# Reading a Nanobody Interface, One Mutation at a Time

The target is a putative toxin-antitoxin system toxin component of the PIN family, from Bacteria.

Target sequence: MSDSKRFVIDSNLLISRLLLPDSASARAVRCALACGTLLFSKESLTELGQVLQRPKFDRYLTLPERRHFLLLLHRIGQEVVITRRVQACRDPKDDMILEVALNGQAHAIITGDKDLLVLHPYLGVPILTAAQFLETYGSDAAL

Starting nanobody, numbered sequentially along the chain: EVQLVESGGGLVQAGGSLRLSCVASGILTDRSVLAWYRQPPGNERDWVATIFGGRTDYADSVKGRFTVSRDNAKNTLYLQMNSLEPEDTATYYCWDFIRDIWGQGTLVTVSS

This is the structural model for those sequences.
Amino acid sequence: MSDSKRFVIDSNLLISRLLLPDSASARAVRCALACGTLLFSKESLTELGQVLQRPKFDRYLTLPERRHFLLLLHRIGQEVVITRRVQACRDPKDDMILEVALNGQAHAIITGDKDLLVLHPYLGVPILTAAQFLETYGSDAAL
Amino acid sequence: EVQLVESGGGLVQAGGSLRLSCVASGILTDRSVLAWYRQPPGNERDWVATIFGGRTDYADSVKGRFTVSRDNAKNTLYLQMNSLEPEDTATYYCWDFIRDIWGQGTLVTVSS
């Protein structure tokens, strides 16, 4: 566990695992969870919970299912205490993803957000799309 | 490919017991997050139980009656179901959370 890779995954990619299981995003999420540890902060996990509550998901998943998903991610992941703050993104909410990665010494950030992707590499941390992540790590997970 | 295969379902009278098995084609470790879900006829899937490391969690409707366990050497997840009630009638699925794979399910019918 202590030598495993550490990843930060944005909320939309995590949700893709639930909604679009055959997508590259879902495959990247499964690969990341299989070969490494998900990092989150209290703030980033709260944001995931808020995204999961959006009405557009009501047709696909019950609220208990969404809460159970969030609970399992919290249980298997590693909470990072944020001591270093950053202001690098157009949207300040995206700074919280960078903060988790820096404070948790992440090996990569996985995201489809162009505002984050343009910062690659951020202070030594790769910022990868799902496809780029799979090119680097996909064979390691044997998925 | 990793696959999950459930077995052990069948017809049982109320008050009876069954043990379900879920055999994984991949290796199960203490990092595995495994769960049982059930789908009653005509209804949505409901969570039943989860096992992760040495920890188990249960839905309120099954606490005290059902026990989830695993044998990593046999790559098998178990659900021991006691004091079965007609409301427990469902197709039971096992789920590997990390790999996001589901079994095909095994039907449990509890007659009154």
């Amino acid at each position: 566990m202590s030598d495993s890779k550490r990843f930060v995954i944005d909320s939309n990619l995590l949700i893709s695992r639930l909604l679009l299981p055959d997508s590259a995003s879902a495959r990247a999420v499964r690969c990341a969870l299989a070969c490494g540890t998900l990092l989150f902060s209290k703030e980033s996990l709260t944001e995931l919970g808020q995204v999961l509550q959006r009405p557009k998901f009501d047709r696909y998943l019950t609220l208990p299912e969404r809460r159970h998903f969030l609970l399992l991610l919290h249980r298997i992941g590693q909470e990072v205490v944020i001591t270093r703050r950053v202001q690098a993104c157009r949207d300040p909410k995206d700074d919280m993803i960078l903060e988790v990665a820096l404070n948790g010494q992440a090996h990569a950030i996985i995201t489809g957000d162009k505002d984050l992707l343009v910062l690659h590499p951020y202070l030594g941390v790769p910022i990868l799309t799902a496809a780029q992540f799979l090119e680097t790590y996909g064979s390691d997970a044997a998925l | 490919e990793v696959q999950l295969v459930e077995s052990g379902g069948g017809l049982v009278q109320a008050g009876g017991s069954l043990r379900l098995s879920c055999v994984a084609s991949g290796i199960l470790t203490d990092r595995s997050v495994l769960a049982w879900y059930r789908q009653p006829p005509g209804n949505e899937r409901d969570w039943v139980a989860t096992i992760f490391g040495g920890r188990t969690d249960y839905a309120d409707s099954v606490k005290g009656r059902f026990t989830v366990s695993r044998d990593n050497a046999k790559n098998t997840l178990y659900l021991q179901m006691n004091s079965l009630e007609p409301e427990d009638t469902a197709t039971y699925y096992c789920w590997d959370f990390i790999r996001d794979i589901w079994g095909q399910g095994t039907l449990v019918t509890v007659s009154s």

Every structure, contact and outcome described here is a model's prediction; none was measured in an experiment.

## CDR1 and the Tip of CDR3

The first round placed aspartate in place of Arg31, a CDR1 residue of the binder. In the starting design, which served as the first reference, Arg31 made only slight contact with the target's Met1, Leu33, Ala34 and Gly36. The mutation gave a poorer predicted binder, so the reference stayed as it was. Asp31 held no lasting contact with the target. The likely cost was the loss of a long, positively charged side chain, though contacts this light explain only part of it.

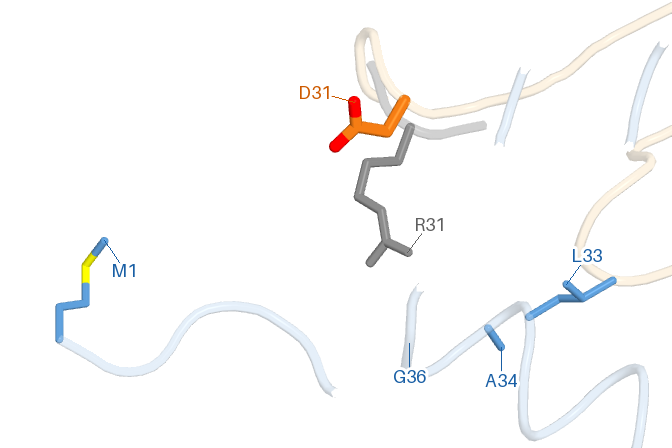
Aspartate in place of Arg31, with the target's Met1, Leu33, Ala34 and Gly36; the old side chain is gray, the new one orange and the target's residues blue. These views use one predicted model apiece and draw its polar contacts as dashes; the text counts only contacts that most of the models share.

The second round combined aspartate in place of Arg31 with valine in place of Asp100. Asp100, in CDR3, packed against the target's Arg17 and Arg30 and formed a salt bridge with Arg17. The pair scored far below the reference in the prediction, and neither mutation was kept. The model could no longer place the binder with confidence. Since the Arg31 mutation alone had cost less, adding valine probably deepened the loss: it has no charge to offer an arginine.

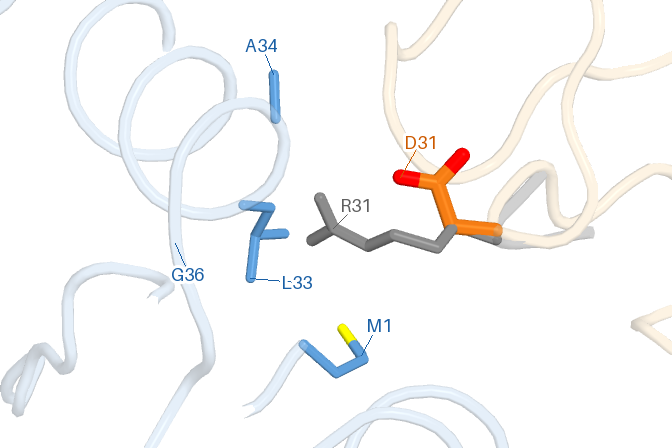
Aspartate in place of Arg31, laid onto the earlier design's pose, with the target's Met1, Leu33, Ala34 and Gly36.

Next came lysine in place of Ile98 together with leucine in place of Asp100. Ile98, also in CDR3, packed against the target's Leu33 and Ala34, while Asp100 kept its contacts with Arg17 and Arg30. Predicted affinity decreased sharply, and the reference was unchanged. Again the binding pose became uncertain. Lysine brings charge to a hydrophobic contact and leucine removes charge from an ionic one, so either could be to blame; this round cannot separate them.

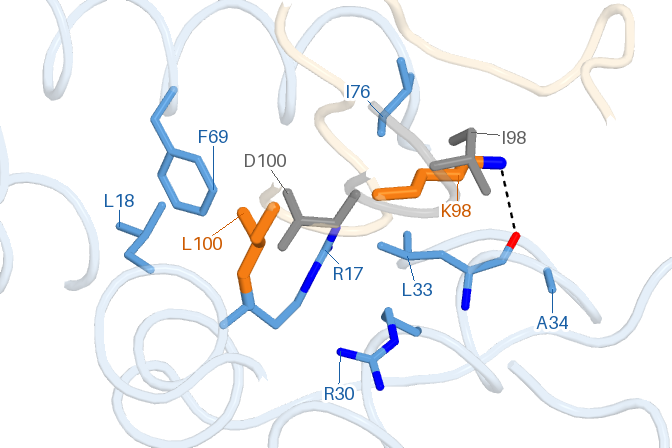
Lysine in place of Ile98 and leucine in place of Asp100, with the target's Arg17, Leu18, Arg30, Leu33, Ala34, Phe69 and Ile76.

The following round changed Ile98 alone, with aspartate in its place. The residue at stake was the same hydrophobic one, resting on Leu33 and Ala34 of the target. The variant was expected to be a much weaker binder, and isoleucine remained. No reliable placement survived the mutation. A charged side chain is probably a poor partner for leucine and alanine.

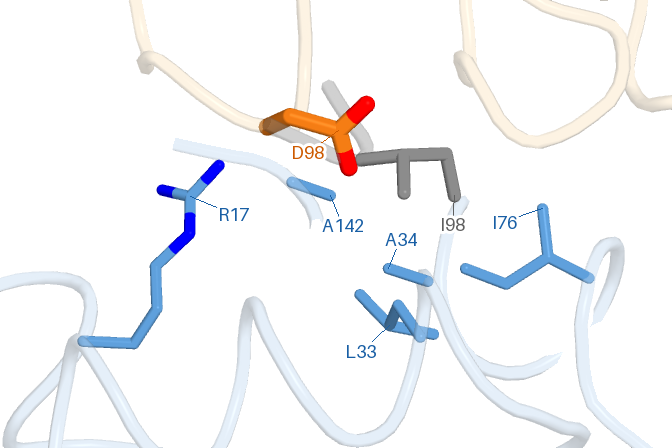
Aspartate in place of Ile98, with the target's Arg17, Leu33, Ala34, Ile76 and Ala142.

## The Acidic Residues of CDR2 and CDR3, and Arg31

This round lengthened two acids: glutamate in place of Asp57 and glutamate in place of Asp100. Asp57, in CDR2, formed a salt bridge with the target's Arg75, and Asp100 formed one with Arg17. The double variant was a poorer predicted binder than the reference, which therefore kept both aspartates. Yet the contacts looked richer. Glu57 held its salt bridge and also packed against Arg75; Glu100 bridged both Arg17 and Arg30; and the binder's Arg31 gained a hydrogen bond to the backbone of the target's Leu33. The contacts do not explain the drop, nor show which glutamate caused it.

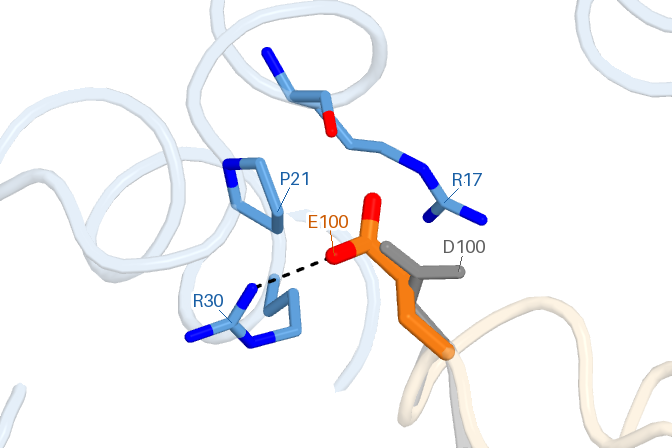
Glutamate in place of Asp100, with the target's Arg17, Pro21 and Arg30.

The next mutation was alanine in place of Arg31, which still touched Met1, Leu33, Ala34 and Gly36 of the target only lightly. Predicted affinity decreased, and arginine was retained. Ala31 made no lasting contact. Like aspartate before it, alanine lacks arginine's reach and positive charge, which may be what mattered.

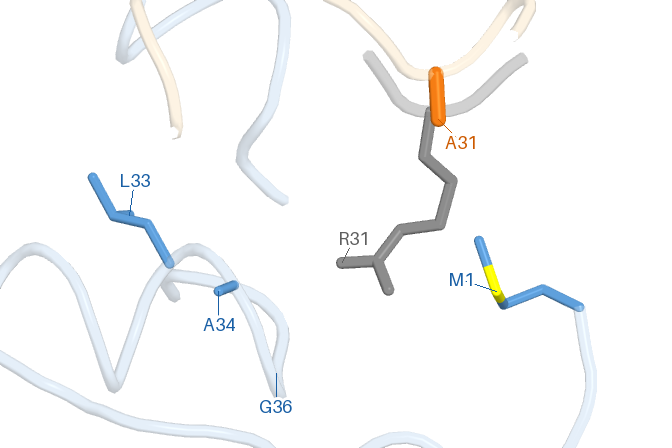
Alanine in place of Arg31, with the target's Met1, Leu33, Ala34 and Gly36.

## CDR2 beside Arg75 and Ile76

The mutation here was isoleucine in place of Phe52, a CDR2 residue that packed against the target's Arg75 and Ile76. The variant scored above the reference in the prediction and became the new reference, so Ile52 was carried forward. Ile52 still packed against Arg75 but lost the contact with Ile76. Fewer contacts went with a better outcome, so the contacts alone do not account for the gain.

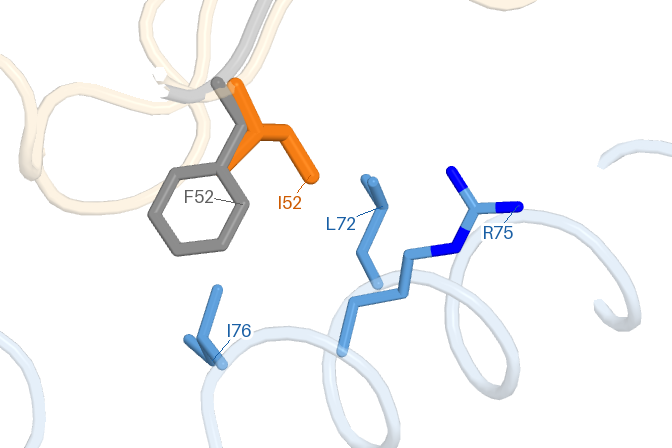
Isoleucine in place of Phe52, with the target's Leu72, Arg75 and Ile76.

## Phe97 in CDR3

Phe97 had the broadest set of contacts in the interface. Its side chain packed against the target's Arg17, Phe69, Leu72, Leu73 and Ile76, and its backbone formed a hydrogen bond with Arg17. This round put tyrosine in place of Phe97. The result was a far poorer predicted binder, and phenylalanine stayed. Tyr97 kept the backbone hydrogen bond and most of the packing but lost Leu73. Tyrosine differs from phenylalanine by one hydroxyl, so a likely reason is that this polar group sits badly among mostly hydrophobic neighbors.

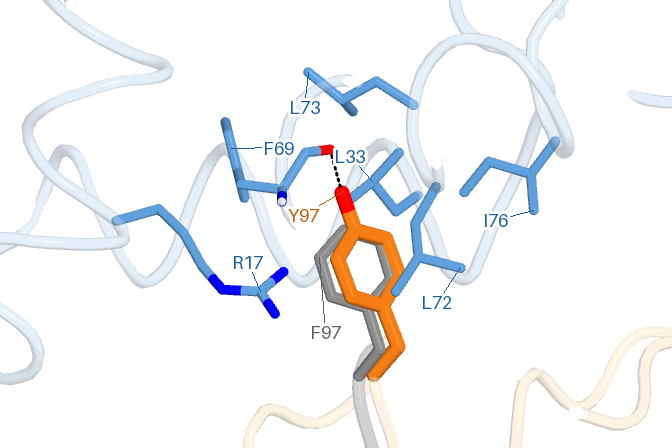
Tyrosine in place of Phe97, with the target's Arg17, Leu33, Phe69, Leu72, Leu73 and Ile76.

The same position was then given tryptophan in place of Phe97, starting from the same contacts. This variant was expected to be a weaker binder, though the drop was smaller than with tyrosine, and the reference did not change. Trp97 kept every contact of Phe97 and added Leu33, but the neighboring Trp95 of the binder lost its packing against the target's Leu72. The larger ring system may have gained contact at its neighbor's expense.

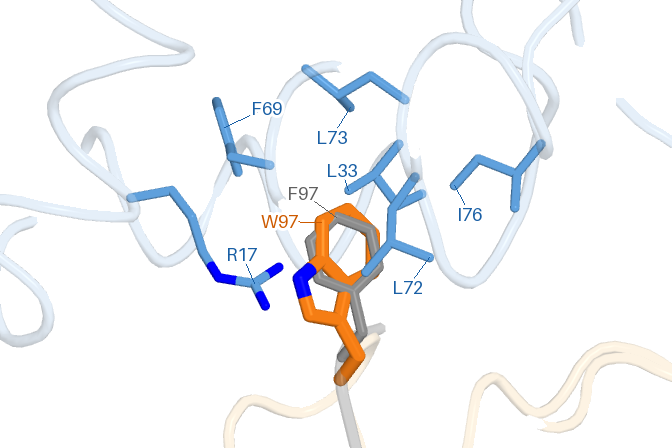
Tryptophan in place of Phe97, with the target's Arg17, Leu33, Phe69, Leu72, Leu73 and Ile76.

## CDR1 and Ile98 of CDR3

Attention moved to Val33, a CDR1 residue that packed against the target's Leu72, with aspartate in its place. Predicted affinity decreased by a large margin, and valine was kept. The model lost confidence in how the binder sits. The probable reason is the charge set against leucine, a hydrophobic partner.

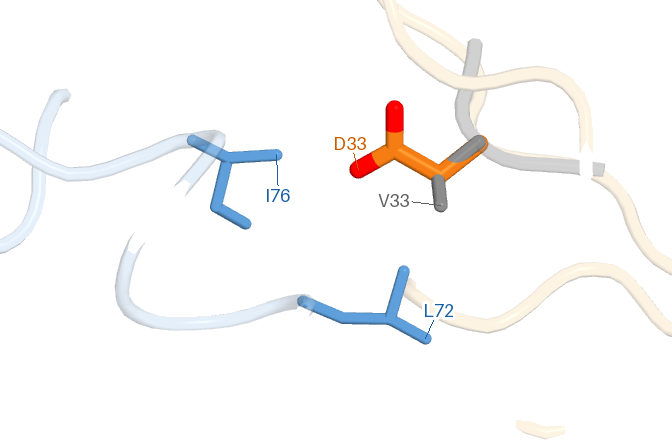
Aspartate in place of Val33, laid onto the earlier design's pose, with the target's Leu72 and Ile76.

Another round put methionine in place of Arg31. In the reference carrying Ile52, Arg31 formed a salt bridge with the target's Asp3. The variant scored below the reference in the prediction, so arginine remained. Met31 held no lasting contact with the target. Methionine is long but uncharged and cannot replace the salt bridge, which suggests that length alone is not enough here.

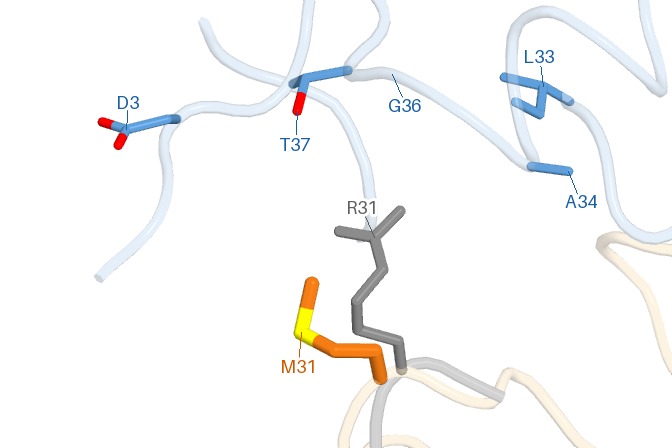
Methionine in place of Arg31, with the target's Asp3, Leu33, Ala34, Gly36 and Thr37.

Methionine was also tried in place of Ile98, the CDR3 residue packed against the target's Leu33 and Ala34. It made a poorer predicted binder, and isoleucine was retained. Met98 still packed against Leu33 but no longer against Ala34. The drop was smaller than with aspartate, as might be expected of a side chain that stays hydrophobic but fits less fully.

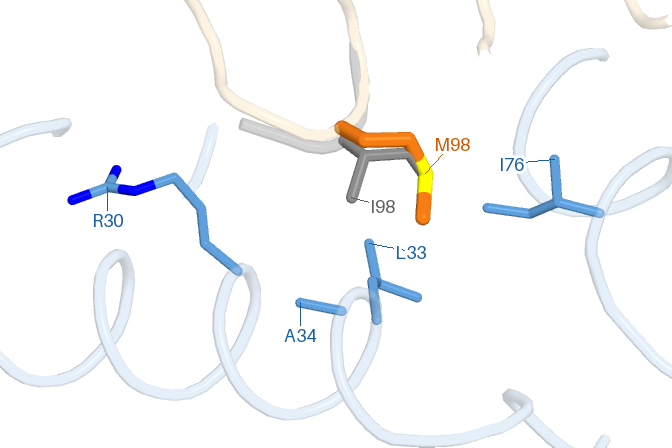
Methionine in place of Ile98, with the target's Arg30, Leu33, Ala34 and Ile76.

## Pairs across CDR1, CDR2 and CDR3

One round joined lysine in place of Arg31 with glutamate in place of Asp57. Before the change, Arg31 bridged the target's Asp3 and Asp57 bridged Arg75. The pair was a better predicted binder, and both mutations entered the new reference beside Ile52. Lys31 grazed Ala34 without a recorded salt bridge to Asp3, while Glu57 kept its bridge to Arg75 and packed against it as well. Both mutations preserve charge, which may be why they were tolerated, but the gain cannot be assigned to either one.

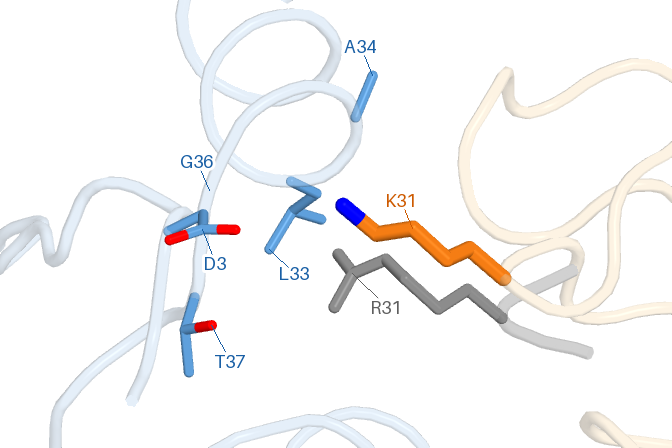
Lysine in place of Arg31, with the target's Asp3, Leu33, Ala34, Gly36 and Thr37.

A second pair set glutamate in place of Val33 and serine in place of Phe97. Val33 packed against the target's Leu72, and Phe97 held its broad contacts from Arg17 to Ile76. The double variant was expected to be a far weaker binder, and neither mutation was carried forward. Its pose could not be trusted. One change adds charge and the other removes a large aromatic ring, both plausible harms at hydrophobic contacts, but their shares remain unknown.

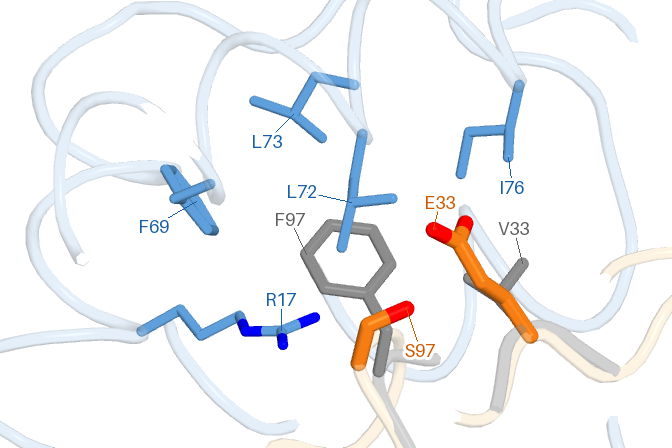
Serine in place of Phe97 and glutamate in place of Val33, laid onto the earlier design's pose, with the target's Arg17, Phe69, Leu72, Leu73 and Ile76.

## Arg99 of CDR3

Here aspartate took the place of Arg99, a CDR3 residue that packed against the target's Leu143. Predicted affinity decreased, and arginine stayed in the reference. Asp99 made only faint contact with Arg30 and Ala34. An acid near Arg30 might have seemed favorable, so the lost packing against Leu143 is at best a partial explanation.

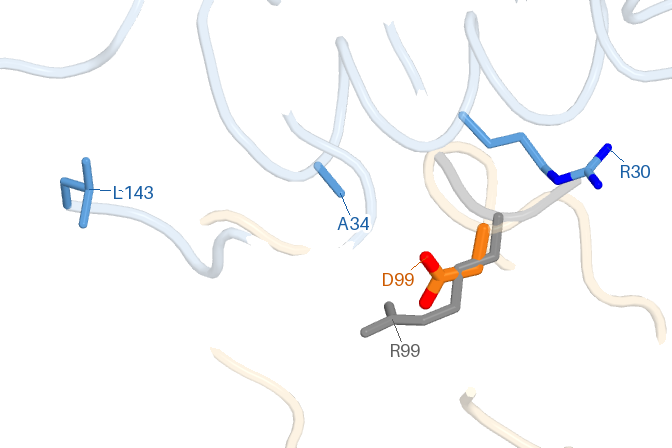
Aspartate in place of Arg99, with the target's Arg30, Ala34 and Leu143.

## CDR2 Facing His68

This round placed histidine in place of Thr50, a CDR2 residue with a hydrogen bond to the target's His68. The variant scored above the reference in the prediction, and His50 was adopted. It kept the hydrogen bond and also packed against His68, Leu71 and Leu72, while the binder's Ile52 regained contact with Ile76. The larger aromatic side chain probably helped by covering more of the target without giving up polarity.

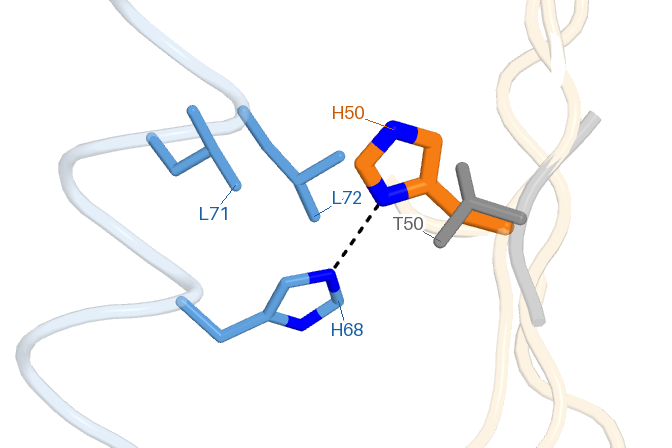
Histidine in place of Thr50, with the target's His68, Leu71 and Leu72.

That variant was the best design overall. It carries Lys31, His50, Ile52 and Glu57, and is predicted to bind far more strongly than the starting design, with a confidently modelled interface.

Best design: EVQLVESGGGLVQAGGSLRLSCVASGILTDKSVLAWYRQPPGNERDWVAHIIGGRTEYADSVKGRFTVSRDNAKNTLYLQMNSLEPEDTATYYCWDFIRDIWGQGTLVTVSS

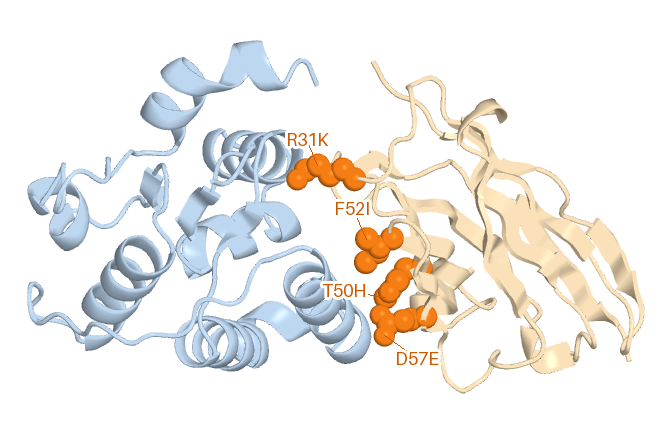
The whole final complex, with the target pale blue, the binder pale orange and the side chains that differ from the start shown as orange spheres.

## What This Target Wants from a Binder

The predictions favor a hydrophobic center flanked by charge. Phe97 carries much of it, reaching Arg17, Phe69, Leu72, Leu73 and Ile76; tyrosine and tryptophan both fell short there. Val33 and Trp95 should stay hydrophobic against Leu72, as should Ile98 against Leu33 and Ala34. Acids at 33 or 98 are best avoided, and even methionine at 98 was predicted to cost something.

Around that center, the target's arginines call for acids. Position 100 should stay acidic for Arg17, with aspartate the safer choice, although its replacements were tried only in pairs. At 57, either acid can bridge Arg75; glutamate appeared in one better pair and one poorer pair, so its own value is open. Position 31 favors a positive charge: aspartate, alanine and methionine all did worse, while lysine did well, but only alongside Glu57.

In CDR2, the predictions favor histidine at 50, where it can both pack and hydrogen-bond around His68, and isoleucine over phenylalanine at 52, for reasons the contacts leave unclear. Arg99 is better kept than turned into an acid. The framework contributes too: Tyr37 and Trp47 meet His68, and Arg45 bridges Glu65. These were never varied, so keeping them is the cautious choice.